The target was the protein phosphatase 2A regulatory B subunit from Trichophyton.

Target sequence: MHKVKSLSMYHPQLAYCIVQFLEKDAALTEEVVLGLLRYWPKVNSTKEVMYLNEVEDIFEVMEPAEFVKVQEPLFHQLAKSVASPHFQVAERALYFWNNEYFCNLVGDNVEVILPIMFAPLYENSQGHWNRYVGCDTILI

Starting minibinder: MLKKIEKFLKVLLKGIARNFKKLGKRNGGSKKRIVKDLDELVDKAERKFEKLSREVERDRGRRSRRERRRERLYLLYIQAALKLIKIMVKAFR

The predicted pose of the binder on its target:
Amino acid sequence: MHKVKSLSMYHPQLAYCIVQFLEKDAALTEEVVLGLLRYWPKVNSTKEVMYLNEVEDIFEVMEPAEFVKVQEPLFHQLAKSVASPHFQVAERALYFWNNEYFCNLVGDNVEVILPIMFAPLYENSQGHWNRYVGCDTILI
Amino acid sequence: MLKKIEKFLKVLLKGIARNFKKLGKRNGGSKKRIVKDLDELVDKAERKFEKLSREVERDRGRRSRRERRRERLYLLYIQAALKLIKIMVKAFR
Repeated sequence: MHKVKSLSMYHPQLAYCIVQFLEKDAALTEEVVLGLLRYWPKVNSTKEVMYLNEVEDIFEVMEPAEFVKVQEPLFHQLAKSVASPHFQVAERALYFWNNEYFCNLVGDNVEVILPIMFAPLYENSQGHWNRYVGCDTILI
Repeated sequence: MLKKIEKFLKVLLKGIARNFKKLGKRNGGSKKRIVKDLDELVDKAERKFEKLSREVERDRGRRSRRERRRERLYLLYIQAALKLIKIMVKAFR
């Protein structure tokens, strides 16, 4: 039995049931997503991959109006996962870009999401960062 | 091979960042031109990425498991960056 705090909060059967509930009652989406983010694994890469799997399943049933409510904290966490020193976590997070529904949601909200996601891609590649922040920068 | 992929990624993201610096300046007309420049950069980068991906596959047998894993990760970074900017360009046209 796992004693790591983060592992005790995740069970695959419960994860499946949660997605089914969100498909039937979209109003629960914000609470579920913020709950996942609050208990997001900090040190356990295997558990973090499982959380990323759950997030992708939620994206596929998420109503666009609910996405808007949670997009900032969710993509800040996704940006951290892309920058993870653990290969499996970074790889899993990068595969979201192969999901067409995910990309459509990003496209509908690109002004918010682009500044959040570009930073970790740039920092990992360059070793230093000279950044223009926010949607205001892009809109100008 | 890994050095080649890393160089491609560095050049790509540096080019994108330079265009984002231009967007930070006030000018609606310059915005459309910058978006067009990014679209052209992404199109050229996609063609180079496809060529690079074929080279990586062709040379796969000459590299260790650890090297192939790093190469795959960097190719995923490139793919994600291209997709993100392509989405942005589409949204701003």

All structures and binding outcomes were computed, and none was tested experimentally.

The first mutant combined K10A, A17R and R69E. Binder K10 had touched target S125 and Q126, A17 target F118 and Y122, and R69 target F87. The predicted binding call was a loss. R17 and E69 kept their partners, but A10 only grazed target S125, and the binder moved, separating its F20 from target F118 and its M88 from target V110. Those nonpolar losses may have mattered.

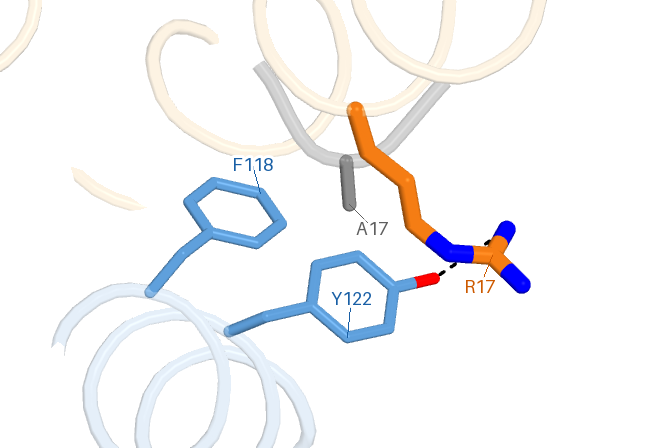
Binder edit A17R beside target F118 and Y122, with the old side chain gray, the new one orange and target residues blue. Here and below, any dashes link polar atoms that lie close in one sampled model; the text counts only contacts that most of the models share.

A81S and I87N altered helix 3, where A81 had skimmed target L121 and I87 had rested against target W97, C103 and V106. Modelled binding went down sharply. The binder shifted, and N87 hydrogen-bonded to the target C103 backbone and met G107, leaving W97 and V106. A polar amide probably suited this hydrophobic patch poorly.

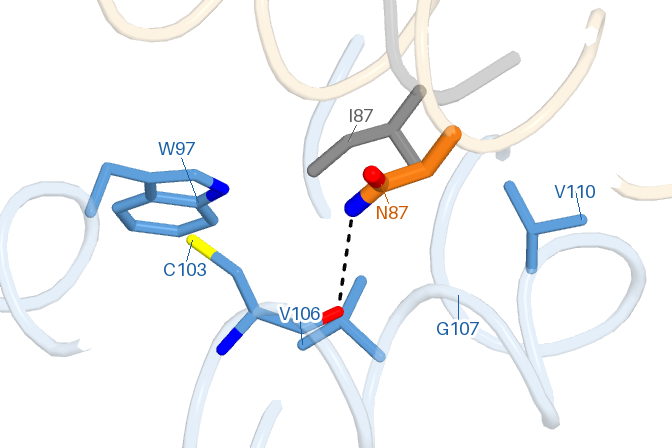
I87N with target W97, C103, V106 and G107.

A17F replaced the alanine facing target F118 and Y122, while R26W changed a loop residue without lasting contacts. Binding dropped, per the model. F17 retained only target Y122, and W26 found no partner, so the added aromatic bulk apparently bought little packing.

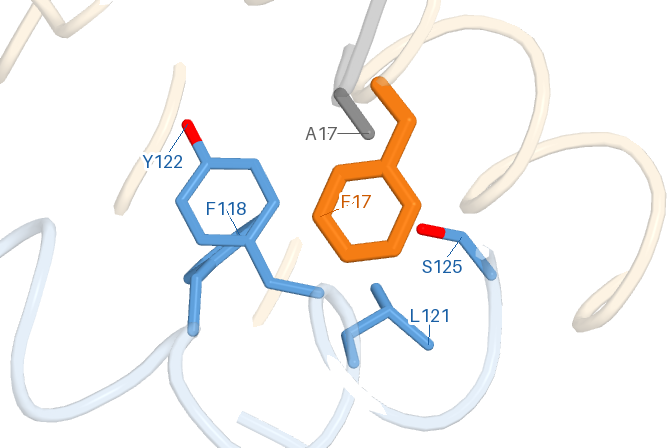
A17F with target F118 and Y122.

L23I and N27P, both at noncontacting positions, accompanied F92Y, whose phenylalanine had met target V110 and E111. Relative to the starting design, still the current lead, the edits lowered predicted affinity. Y92 kept only target E111, and the repositioned helix 1 lost contacts with target Y122 and S125. Either the added hydroxyl or a proline-constrained loop could have contributed.

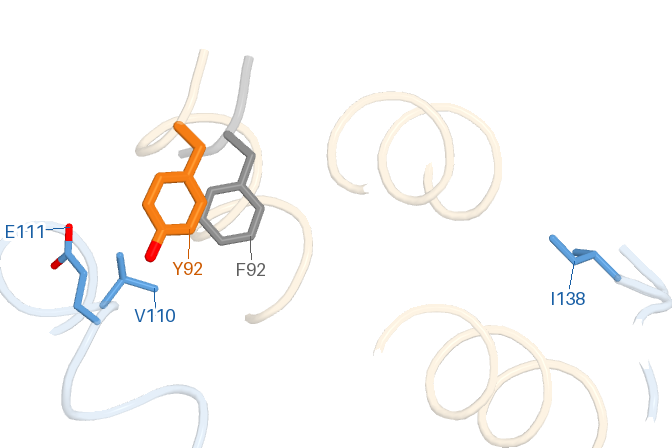
F92Y with target V110 and E111.

The next mutant carried K14E, A17R and A80L. Binder K14 had brushed target Y122 and Q126, A17 had met target F118 and Y122, and A80 target W97. The computed call was a gain, and this mutant became the current lead. L80 reached target L94, W97 and L121, R17 met target Y122 and W129, and E14 grazed the latter. The binder resettled, bringing its L84 and I85 against target F118 while losing some contact with target V110, E111 and L114. Leucine plausibly filled hydrophobic space that alanine had left empty, although its effect was not isolated.

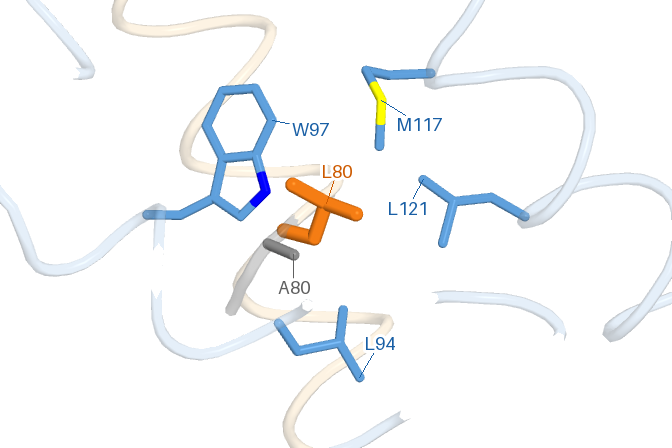
A80L with target L94, W97, M117 and L121.

L13R, L76F and I87T followed. Binder L13 had lain against target F118, L121 and Y122, L76 against target L94 and Y95, and I87 against target W97, C103 and V106. Predicted binding went down steeply. No reliable placement emerged, so new contacts could not be assigned. Charge at 13, a rigid ring at 76 and polarity at 87 could each have disturbed nonpolar packing.

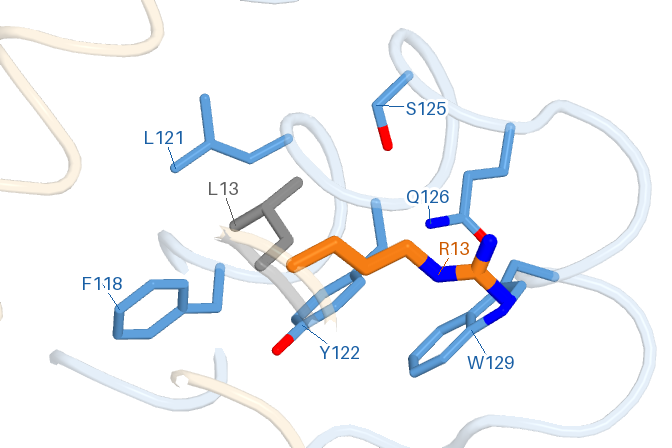
L13R, overlaid on the current lead's pose, with target F118, L121 and Y122.

R69E and L76M changed helix 3 residues that had touched target F87 and target L94 and Y95, respectively. Binding rose in the model, and both edits were carried into the current lead. E69 stayed against target F87, now joined by binder R72, while M76 added target E91. Flexible methionine may have fitted this surface better. R69E had also appeared in the first, losing mutant, leaving its contribution uncertain.

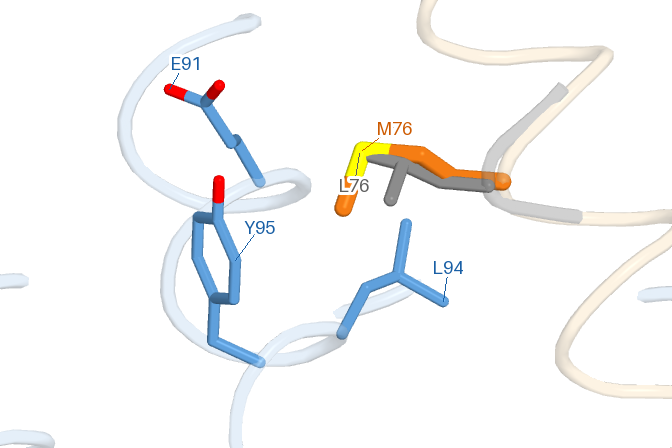
L76M with target E91, L94 and Y95.

F20M was paired with Y77R. Binder F20 had met target F118. Y77 had contacted target V82, L94, L121 and N124, hydrogen-bonding to N124 and the V82 backbone. Against the current lead, the pair greatly lowered predicted affinity. The binder moved, M20 merely brushed target L114, and R77 kept only target L121. Arginine apparently could not reproduce tyrosine's combination of ring packing and hydrogen bonding.

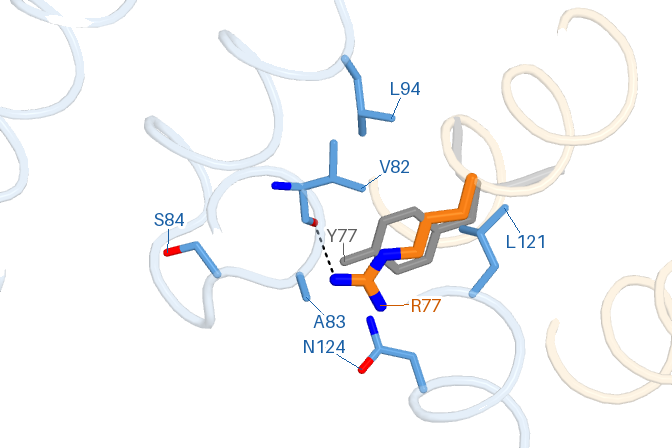
Y77R with target V82, L94, L121 and N124.

L73F and Y77V replaced the leucine beside target F87 and the tyrosine bridging target V82 and N124. The predicted call was a large loss. In a shifted arrangement, both new residues met target W129, and F73 also reached target A83. Valine was probably too short for the tyrosine's site and could not supply its hydrogen bonds.

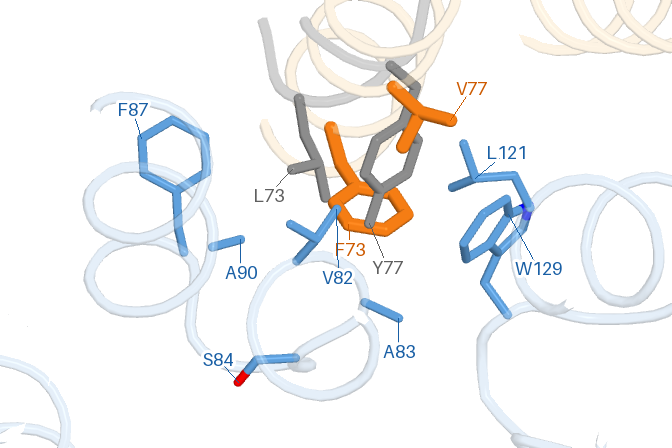
Y77V and L73F with target V82, A83, F87 and W129.

Another mutant combined L9F, L41F and L84M. Binder L9 had touched target S125, L41 in helix 2 had no regular partner, and L84 had sat among target W97, L114, M117 and F118. Computed binding went down substantially. F9 added target L121 and N124, and F41 remained unengaged. M84 lost target F118, and the backbone hydrogen bond from binder L13 to target Y122 disappeared. These losses may have outweighed the added contacts.

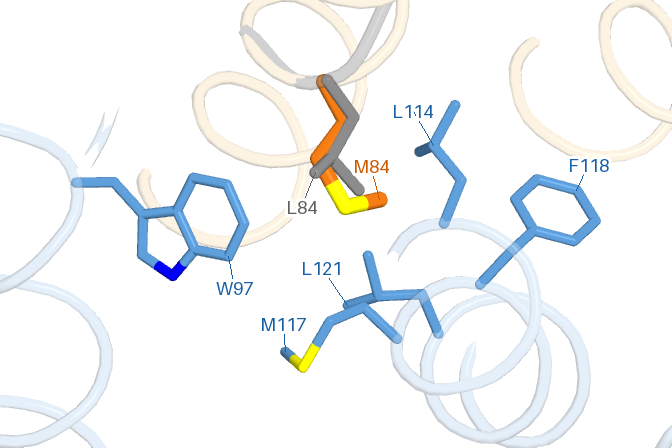
L84M with target W97, L114, M117 and F118.

Y77F removed the hydroxyl from the residue bonded to target V82 and N124, while L84Y replaced the leucine enclosed by target W97, L114, M117 and F118. Binding dropped heavily, per the model. The binder could not be placed with confidence. Lost hydrogen bonding at 77 and crowding at 84 were both plausible causes.

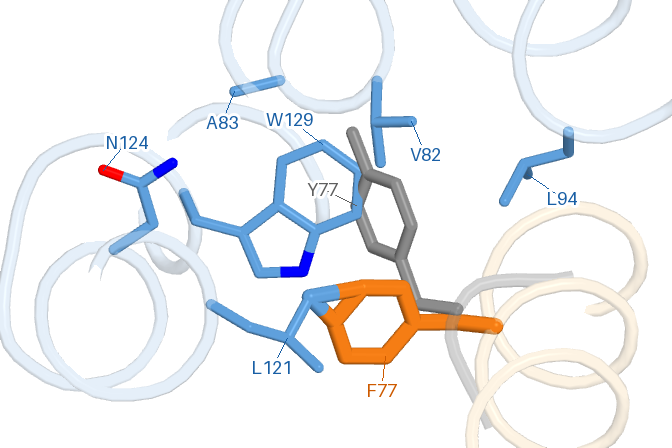
Y77F with target V82, L94, L121 and N124.

R17F, E69Y and R72L replaced charged residues, the first adjoining target Y122 and the others target F87. Compared with the current lead, they markedly lowered predicted affinity. F17 spread across target F118, Y122 and W129, and L72 retained target F87, but Y69 disengaged. Binder L13 lost its backbone hydrogen bond, and binder Y77 left target L94. The added hydrophobic surface seemingly failed to offset these disruptions.

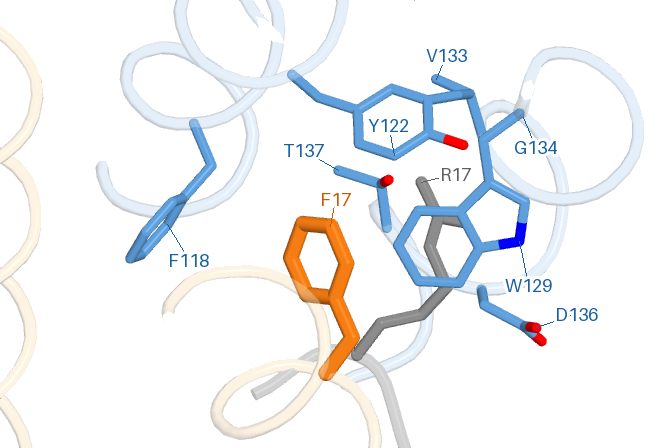
R17F with target F118, Y122 and W129.

V11E, at a helix 1 position without stable contacts, was combined with L84M in the pocket lined by target W97, L114, M117 and F118. The modelled call was a loss. E11 made no lasting contact, M84 again missed target F118, and hydrogen bonds from binder L13 to target Y122 and binder Y77 to target N124 were lost. The recurrence suggested that branched leucine fitted this pocket better.

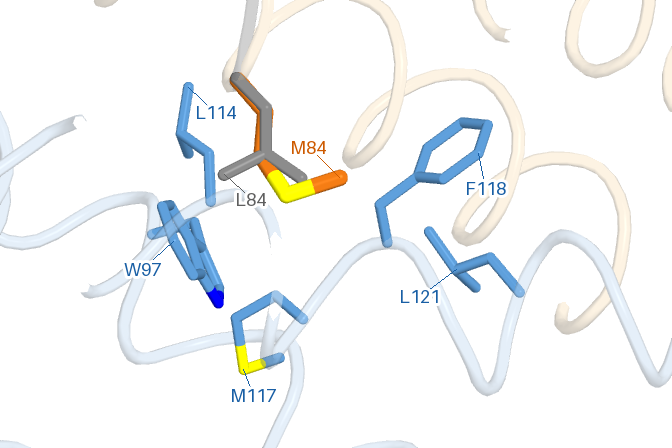
L84M with target W97, L114, M117 and F118.

L73I and Y77R changed the residues facing target F87 and the target V82/N124 site. Predicted binding went down. I73 added target A90, E91 and L94. R77 kept target L121 and a hydrogen bond to the V82 backbone but lost L94 and N124. Broader packing at 73 apparently did not make up for the missing tyrosine.

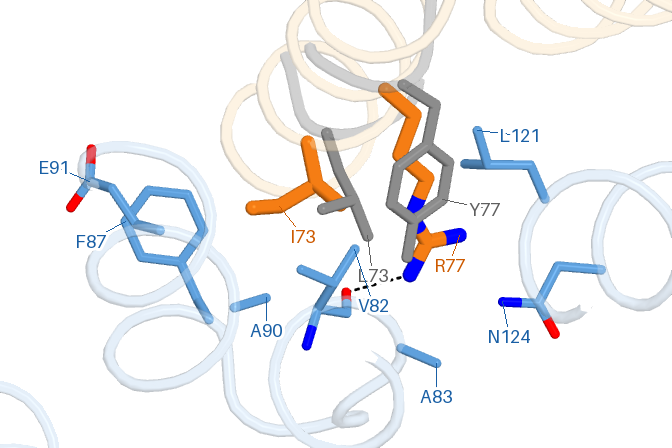
Y77R and L73I with target V82, F87, A90, E91 and N124.

K10A and V11E were also tried with Y77R. Binder K10 had only skimmed target S125, V11 had no consistent partner, and Y77 had bridged target V82 and N124. Binding dropped in the model. Neither A10 nor E11 engaged the target, and R77 retained only target L121, again pointing to tyrosine's removal as the likely cost.

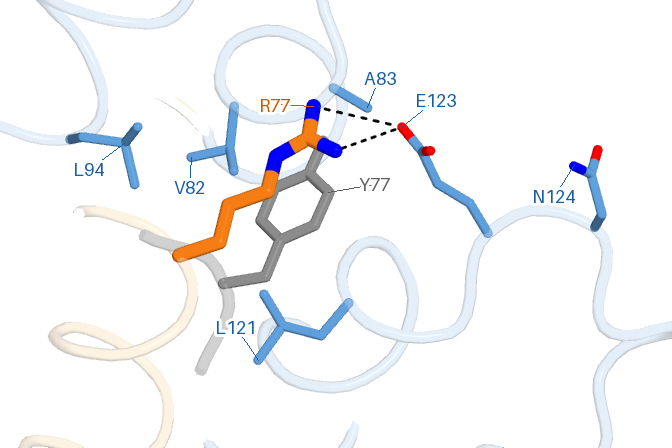
Y77R with target V82, L94, L121 and N124.

L9M, I16L and A81S changed residues that had touched target S125, touched target F118, and grazed target F118 and L121, respectively. Against the current lead, they strongly lowered predicted affinity. M9 added target L121, L16 kept target F118, and S81 only brushed target L121. Binder F20 and I85 both left target F118, and binder L13 lost its backbone hydrogen bond. Poorer coverage of F118 was a possible cause, though the contacts did not identify the responsible edit.

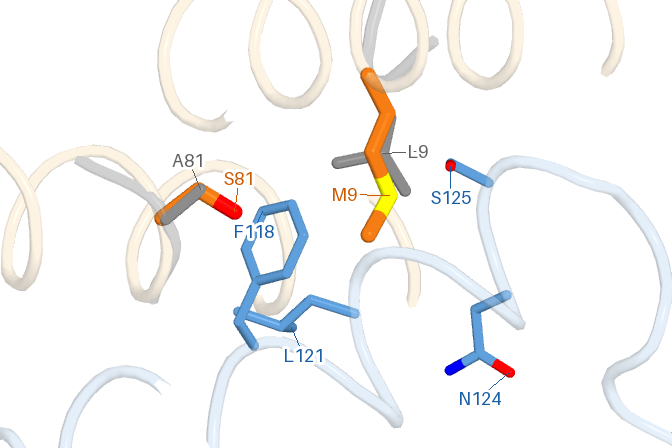
L9M and A81S with target F118, L121, N124 and S125.

The best design carried K14E, A17R, R69E, L76M and A80L. It was predicted to bind better than the start, with a confidently modelled interface.

Final sequence: MLKKIEKFLKVLLEGIRRNFKKLGKRNGGSKKRIVKDLDELVDKAERKFEKLSREVERDRGRRSRRERERERLYLMYIQLALKLIKIMVKAFR

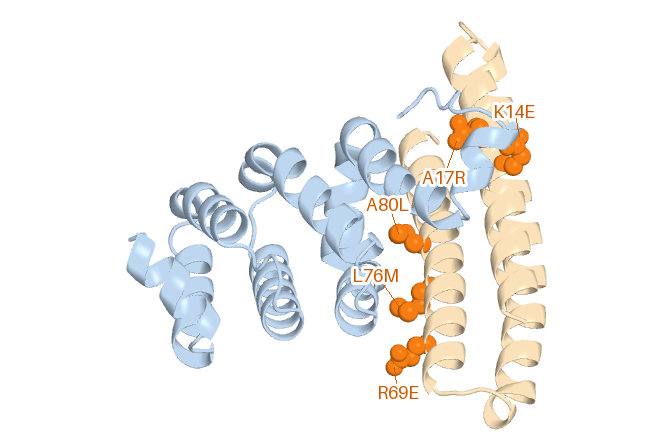
The final complex, with the target pale blue, the binder pale orange and side chains differing from the start as orange spheres.

The predictions favored a largely hydrophobic face on binder helices 1 and 3. On helix 3, this meant flexible M76 against target E91, L94 and Y95, aliphatic L80 and L84 around target W97, and I87 beside target C103 and V106. Binder Y77 supplied both ring packing and hydrogen bonds to target V82 and N124, while binder Y74 bonded to the N124 backbone. Nonpolar L13, I16 and F20 on helix 1, together with binder L84 and I85, covered target F118, and L13 also formed a backbone hydrogen bond to target Y122. Charged side chains were accommodated at binder positions 14, 17, 69 and 72.

The predictions disfavored replacing Y77 or L84, making positions 81 or 87 polar, and placing phenylalanine at 17. Because every mutant combined edits, these preferences remained inferences.